# Designing a minibinder against a DUF1284 domain-containing protein

The target was a DUF1284 domain-containing protein from an uncultured Tateyamaria species.

Target sequence: MTVRLRAHHLLCVLTYVGKGYNSDFVFNLDGIASRLSDGEDVQIVEGPDDICAPLLERGDGHCLADRVRWRDRIAQGQVASALGCPVATGDTLTLGAVRLANLRSAYTTQRVSGACGGCQWRSLCATVAENGYRDVRLIAKSSTPTKCWET

Starting binder sequence: SDNFFADWEEDEFRQFISGLATVFINEEFAKYGPGVGFDTARDAFLEVLRKDFGFDEGDEKRLRIVRRLFTINFIRLRREALNQ

All structures and binding outcomes described here were predicted by computation, and none was measured in an experiment.

## The binder's helices opposite target W70, R73 and I74

The first variant changed E to D at position 27, in the binder's first helix, where the glutamate formed a salt bridge with target R73. Computed binding went up, and the variant became the running best. D27 made the same salt bridge. Aspartate is a methylene shorter and may have given up less freedom in pairing with the arginine, although the contacts alone did not explain the gain.

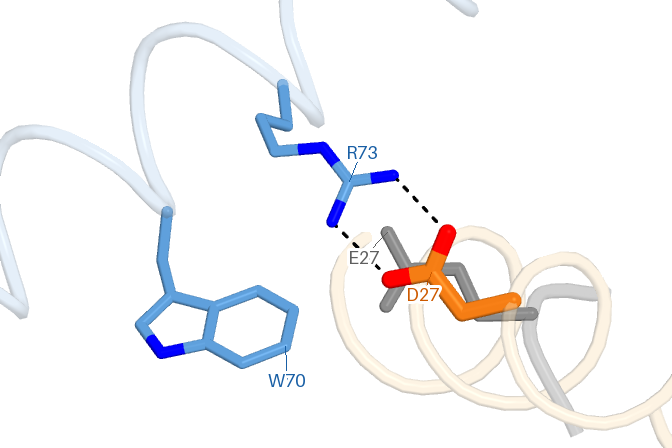
E to D at binder position 27, with the old side chain in gray, the new one in orange, and target W70 and R73 in blue. The close-ups each come from a single predicted structure, whose polar contacts are dashed; the discussion ignores those that don't recur across predictions.

In the binder's second helix, V48 rested against target W70. Changing V to M at position 48 left computed binding about the same, and the edit was not kept. Methionine also lay against W70, but binder D52 lost its hydrogen bond and packing with that ring, and binder F4 lost a contact with target R71. The longer side chain may have made up for what it displaced.

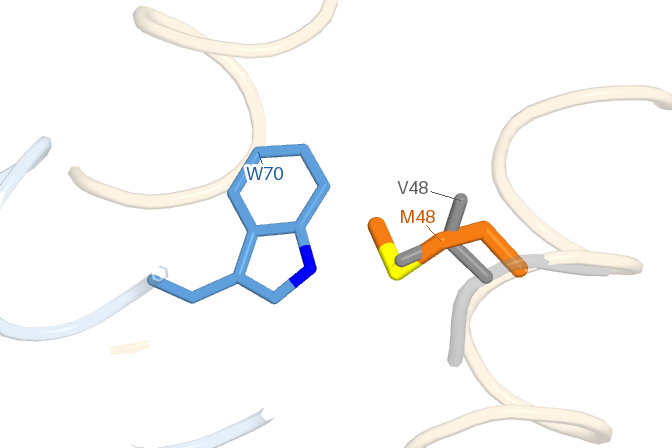
V to M at binder position 48, beside target W70.

The next variant combined G to A at position 19 with L to I at position 20, both in the first helix. The glycine had only grazed target I74 and Q78, while the leucine lay against target W70 and I74. The calculation favored the pair, and both edits joined D27 in the running best.

A19 fitted against target I74 and G114, I20 kept only the contact with W70, and binder F24 now reached W70 too. Binder F4 lost its contact with target R71, and binder D11 its salt bridge with target R122. Alanine may have steadied the helix and filled a small gap, and isoleucine may have made room for F24, but neither edit was tested alone.

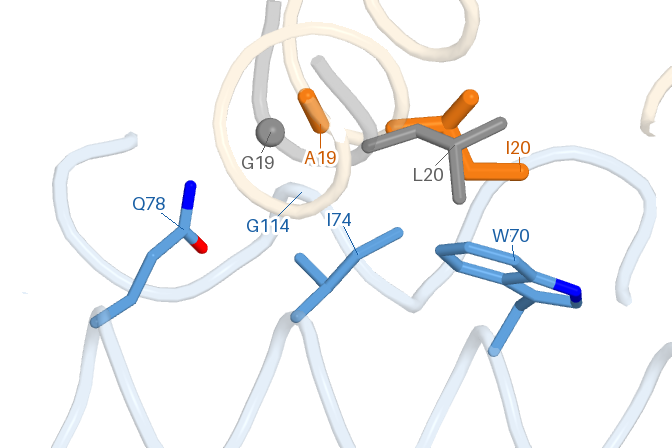
G to A at binder position 19 and L to I at position 20, with target W70, I74, Q78 and G114.

Binder R14, also in the first helix, had no lasting contact with the target. Reversing its charge, R to E at position 14, made no appreciable difference to computed binding, and the arginine stayed. The glutamate found no steady partner either, which probably explained the indifference.

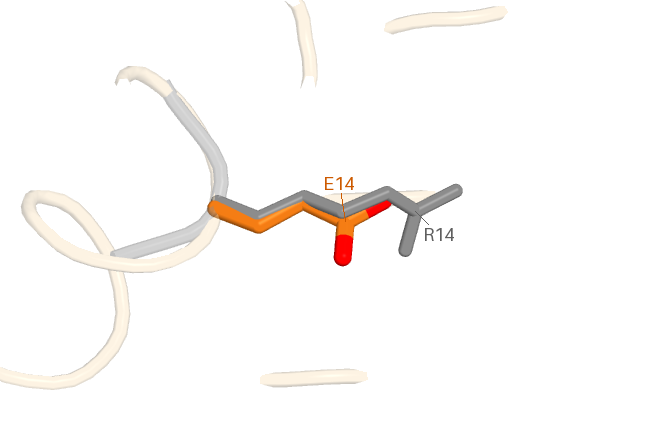
R to E at binder position 14, with no target residue near enough to be drawn.

## The second helix, the N-terminal loop and target D66 to W70

Binder F53, in the second helix, lay against target R67 and W70. With F to K at position 53, computed binding fell steeply below that of the running best. The binder could no longer be placed on the target with confidence, so there were no new contacts to interpret. A phenyl ring can cover both an indole and the flat parts of an arginine, whereas lysine presumably offered too little surface and brought a positive charge close to R67.

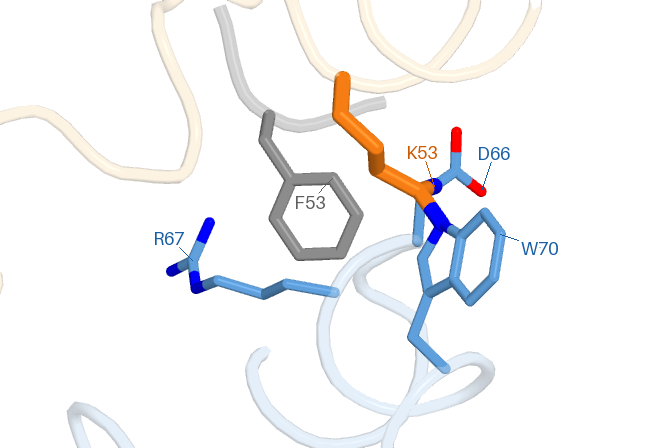
F to K at binder position 53, with target D66, R67 and W70.

Another variant paired F to Q at position 53 with F to P at position 4, in the binder's N-terminal loop. Both phenylalanines had touched target R67, and F53 also met W70. The calculation strongly disfavored the combination. Q53 lay along R67 and hydrogen-bonded to its backbone but did not pack against W70, and P4 had no steady partner. The new hydrogen bond apparently could not replace the aromatic packing, though the loss could not be apportioned between the edits.

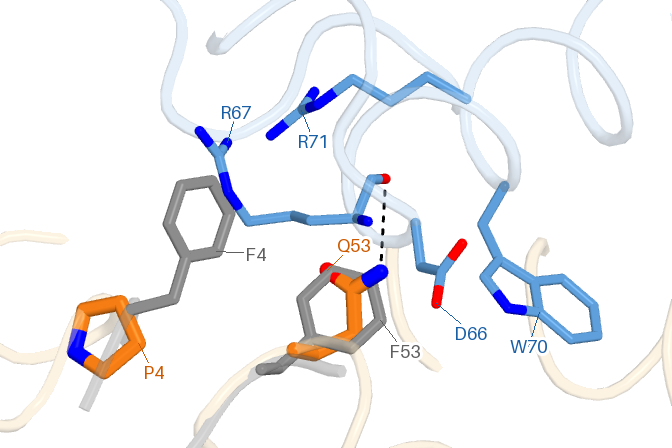
F to Q at binder position 53 and F to P at position 4, with target D66, R67, W70 and R71.

In the same loop, N to D at position 3 altered a binder residue that made no persistent contact with the target. Computed binding was essentially unchanged, and the edit was dropped. The aspartate also stayed clear of the target, so its charge probably had little to act on.

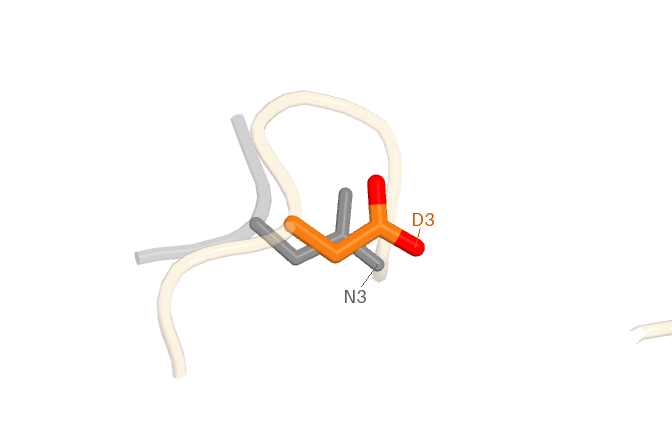
N to D at binder position 3, with no target residue within drawing distance.

The edit D to L at position 52 replaced a second-helix residue that packed against target W70 and hydrogen-bonded to it, while sitting near the like charge of target D66. Computed binding went down. Leucine touched D66 but made neither contact with W70, and binder A19 parted from target G114. Losing the hold on W70 may have outweighed any relief of repulsion. That was at most a partial explanation, since the earlier M48 variant had lost the same D52 contacts without a net cost.

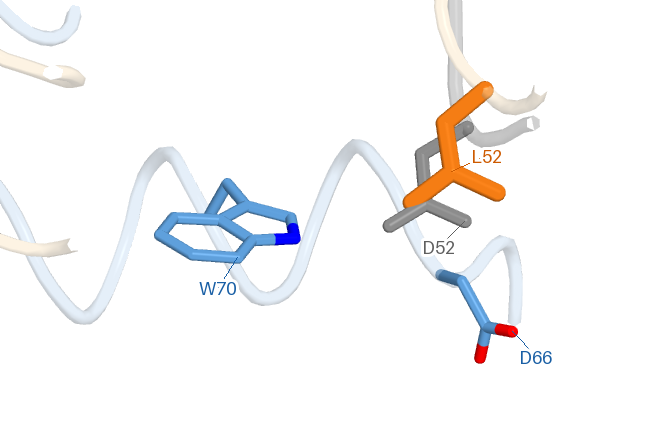
D to L at binder position 52, with target D66 and W70.

## The first helix, from target W70 to R122

Binder I20 sat against target W70, and the next edit was I to H at position 20. It was heavily disfavored by the calculation, and no reliable arrangement of the complex emerged. Leucine and isoleucine had both been accommodated here, which suggested that the site suited an aliphatic side chain better than a flat, polar ring.

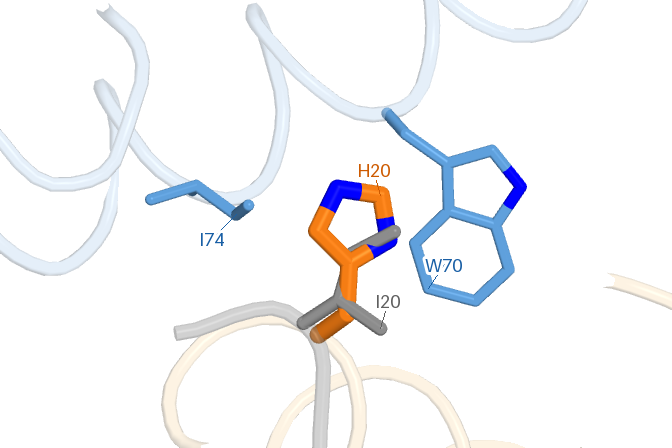
I to H at binder position 20, with target W70 and I74.

A to K at position 19 was then tried together with F to K at position 53. The alanine had been in contact with target I74 and G114, and the phenylalanine with target R67 and W70. Computed binding dropped sharply, and the binder's placement was uncertain. Lysine might have crowded the space around position 19, but K53 alone had already caused such a collapse, so the variant gave no separate verdict on K19.

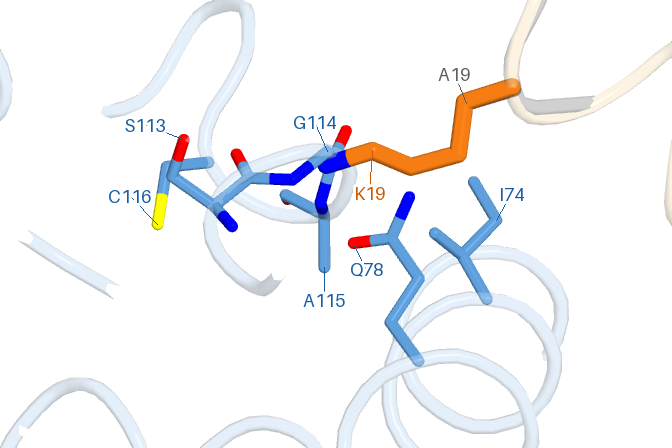
A to K at binder position 19, with the variant laid onto the earlier design's pose, near target I74, Q78 and S113 to C116.

Binder E12 formed a salt bridge with target R122, hydrogen-bonded to the backbone of target G118, and packed against G117 and R122. Changing E to Y at position 12 sent computed binding far down. Tyrosine still touched R122 and hydrogen-bonded to it, but the salt bridge and the glycine contacts were gone, as was the contact of binder A19 with target G114. A compact carboxylate seemed able to engage the arginine and the loop backbone together in a way that a bulky, neutral phenol could not.

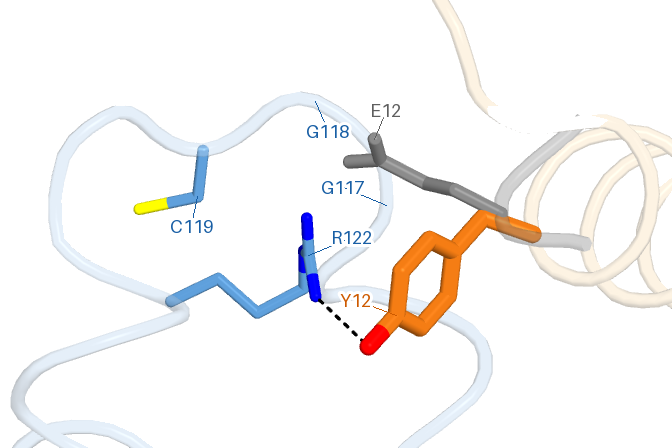
E to Y at binder position 12, with target G117, G118, C119 and R122.

One helical turn along, Q15 of the running best only brushed target Q110 and R122. The calculation was indifferent to Q to E at position 15, and glutamine was retained. E15 gained a salt bridge with R122, while binder E12 stopped packing against that arginine and binder A19 lost target G114. With E12 already serving R122, the new ion pair may simply have traded one interaction for others.

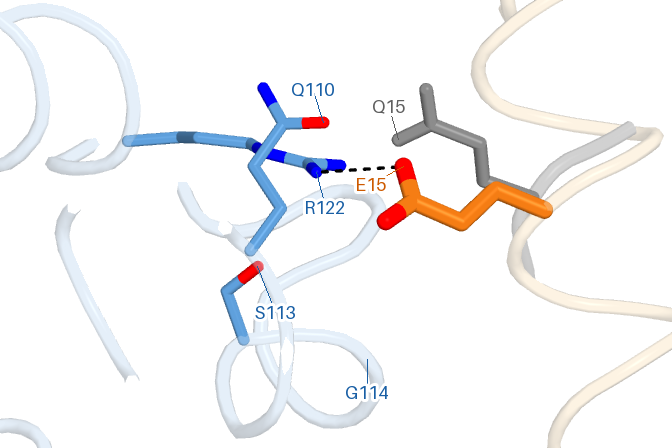
Q to E at binder position 15, with target Q110, S113, G114 and R122.

## The surface formed by target R67 and W70

In the binder's N-terminal loop, F to I at position 4 replaced a ring that leaned on target R67. Computed binding held level, and the running best kept F4. Isoleucine leaned on R67 as well, so this contact did not appear to require an aromatic side chain.

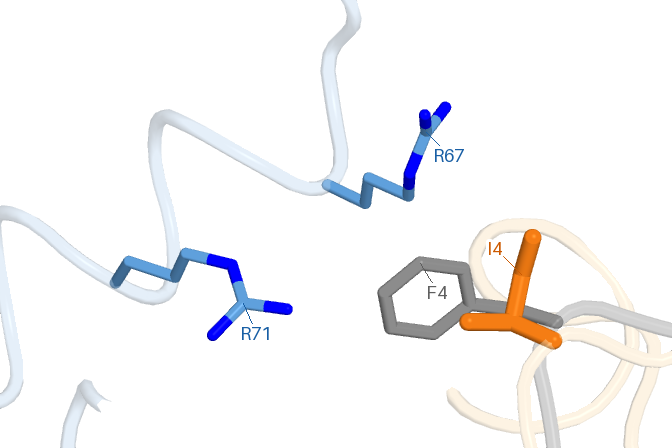
F to I at binder position 4, with target R67 and R71.

The edit V to F at position 48 enlarged a second-helix side chain that already touched target W70. This variant was disfavored by the calculation. F48 met W70, but binder F24 and D52 both stopped packing against it, and D52 was no longer close to target D66. The rigid ring probably crowded its neighbors away from the tryptophan, where flexible methionine had been tolerated in an earlier design.

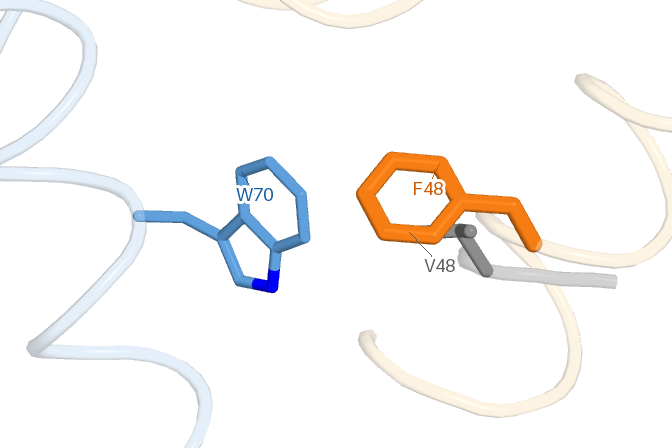
V to F at binder position 48, beside target W70.

With F to D at position 53, an acidic group replaced the binder ring that lay on target R67 and W70. Computed binding went down by a wide margin, and the prediction gave no trustworthy complex. A charge complementary to R67 was evidently not enough. Lysine and aspartate had each been very costly here, which pointed to the missing nonpolar ring, more than the sign of the charge, as the likely cause.

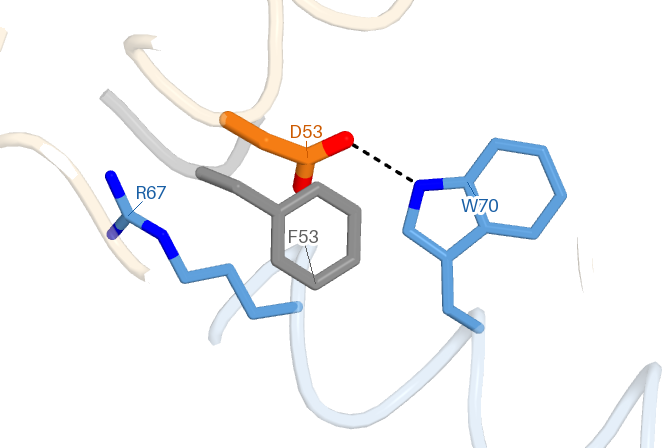
F to D at binder position 53, with target R67 and W70.

## The target loop around G117 and G118

Binder W8, in the N-terminal loop, lay across target G117 and G118. After the edit W to M at position 8, computed binding went up, and the variant became the running best, carrying A19, I20 and D27 with it. Methionine only skimmed the glycines, while binder D52 gained packing against target D66. These contacts did not readily explain the improvement, though a slimmer side chain may have let the rest of the binder settle more comfortably.

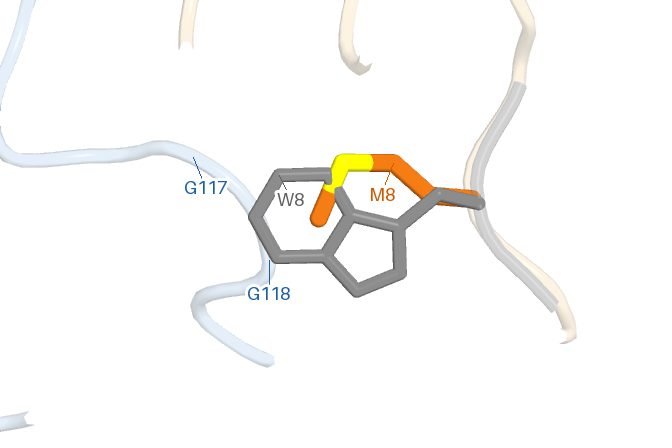
W to M at binder position 8, with target G117 and G118.

In the first helix, binder F16 spanned target I74 and G117. The edit F to T at position 16 was strongly disfavored by the calculation. Threonine no longer reached I74 and scarcely met G117. Binder F4 and M8 gained contacts with G117, and binder D52 lost its packing against target D66. The small, polar side chain probably left a gap between the target's helix and loop that the new contacts could not make good.

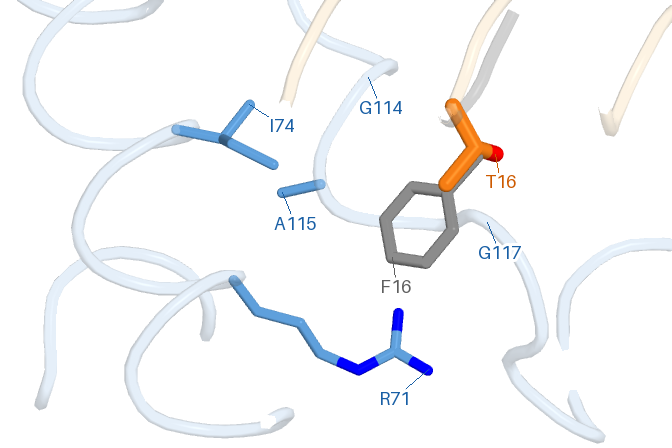
F to T at binder position 16, with target R71, I74, G114, A115 and G117.

## The interface as a whole

The best design overall carried W to M at position 8, G to A at position 19, L to I at position 20 and E to D at position 27. Its computed binding was far above that of the starting design, and its interface was predicted with confidence.

Final binder sequence: SDNFFADMEEDEFRQFISAIATVFINDEFAKYGPGVGFDTARDAFLEVLRKDFGFDEGDEKRLRIVRRLFTINFIRLRREALNQ

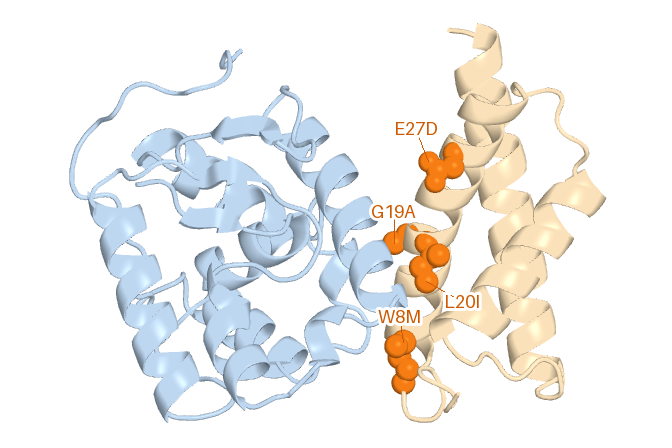
The whole final complex, with the target in pale blue, the binder in pale orange and the side chains that differ from the start as orange spheres.

The predictions favored a binder that surrounded target W70 and I74 with closely fitted nonpolar side chains. Phenylalanine was preferred at binder position 53, against target R67 and W70, and at position 16, between target I74 and G117. Small A19 and aliphatic I20, favored as a pair, completed this surface with binder V23, F24 and V48.

Around that core, the calculation favored acidic binder residues in particular places: glutamate at position 12 for target R122 and the G118 backbone, aspartate at 27 for target R73, and aspartate at 52 beside target W70, despite the nearby D66. In the binder's loop, methionine was preferred to tryptophan at position 8, and either phenylalanine or isoleucine served at position 4. Added negative charge at binder positions 3, 14 and 15 brought no predicted benefit.

The binder edits to avoid, on these predictions, were polar or charged replacements at positions 16, 20 and 53, a bulky ring at 48, and the exchange of the carboxylates at 12 and 52 for larger or more hydrophobic neutral groups.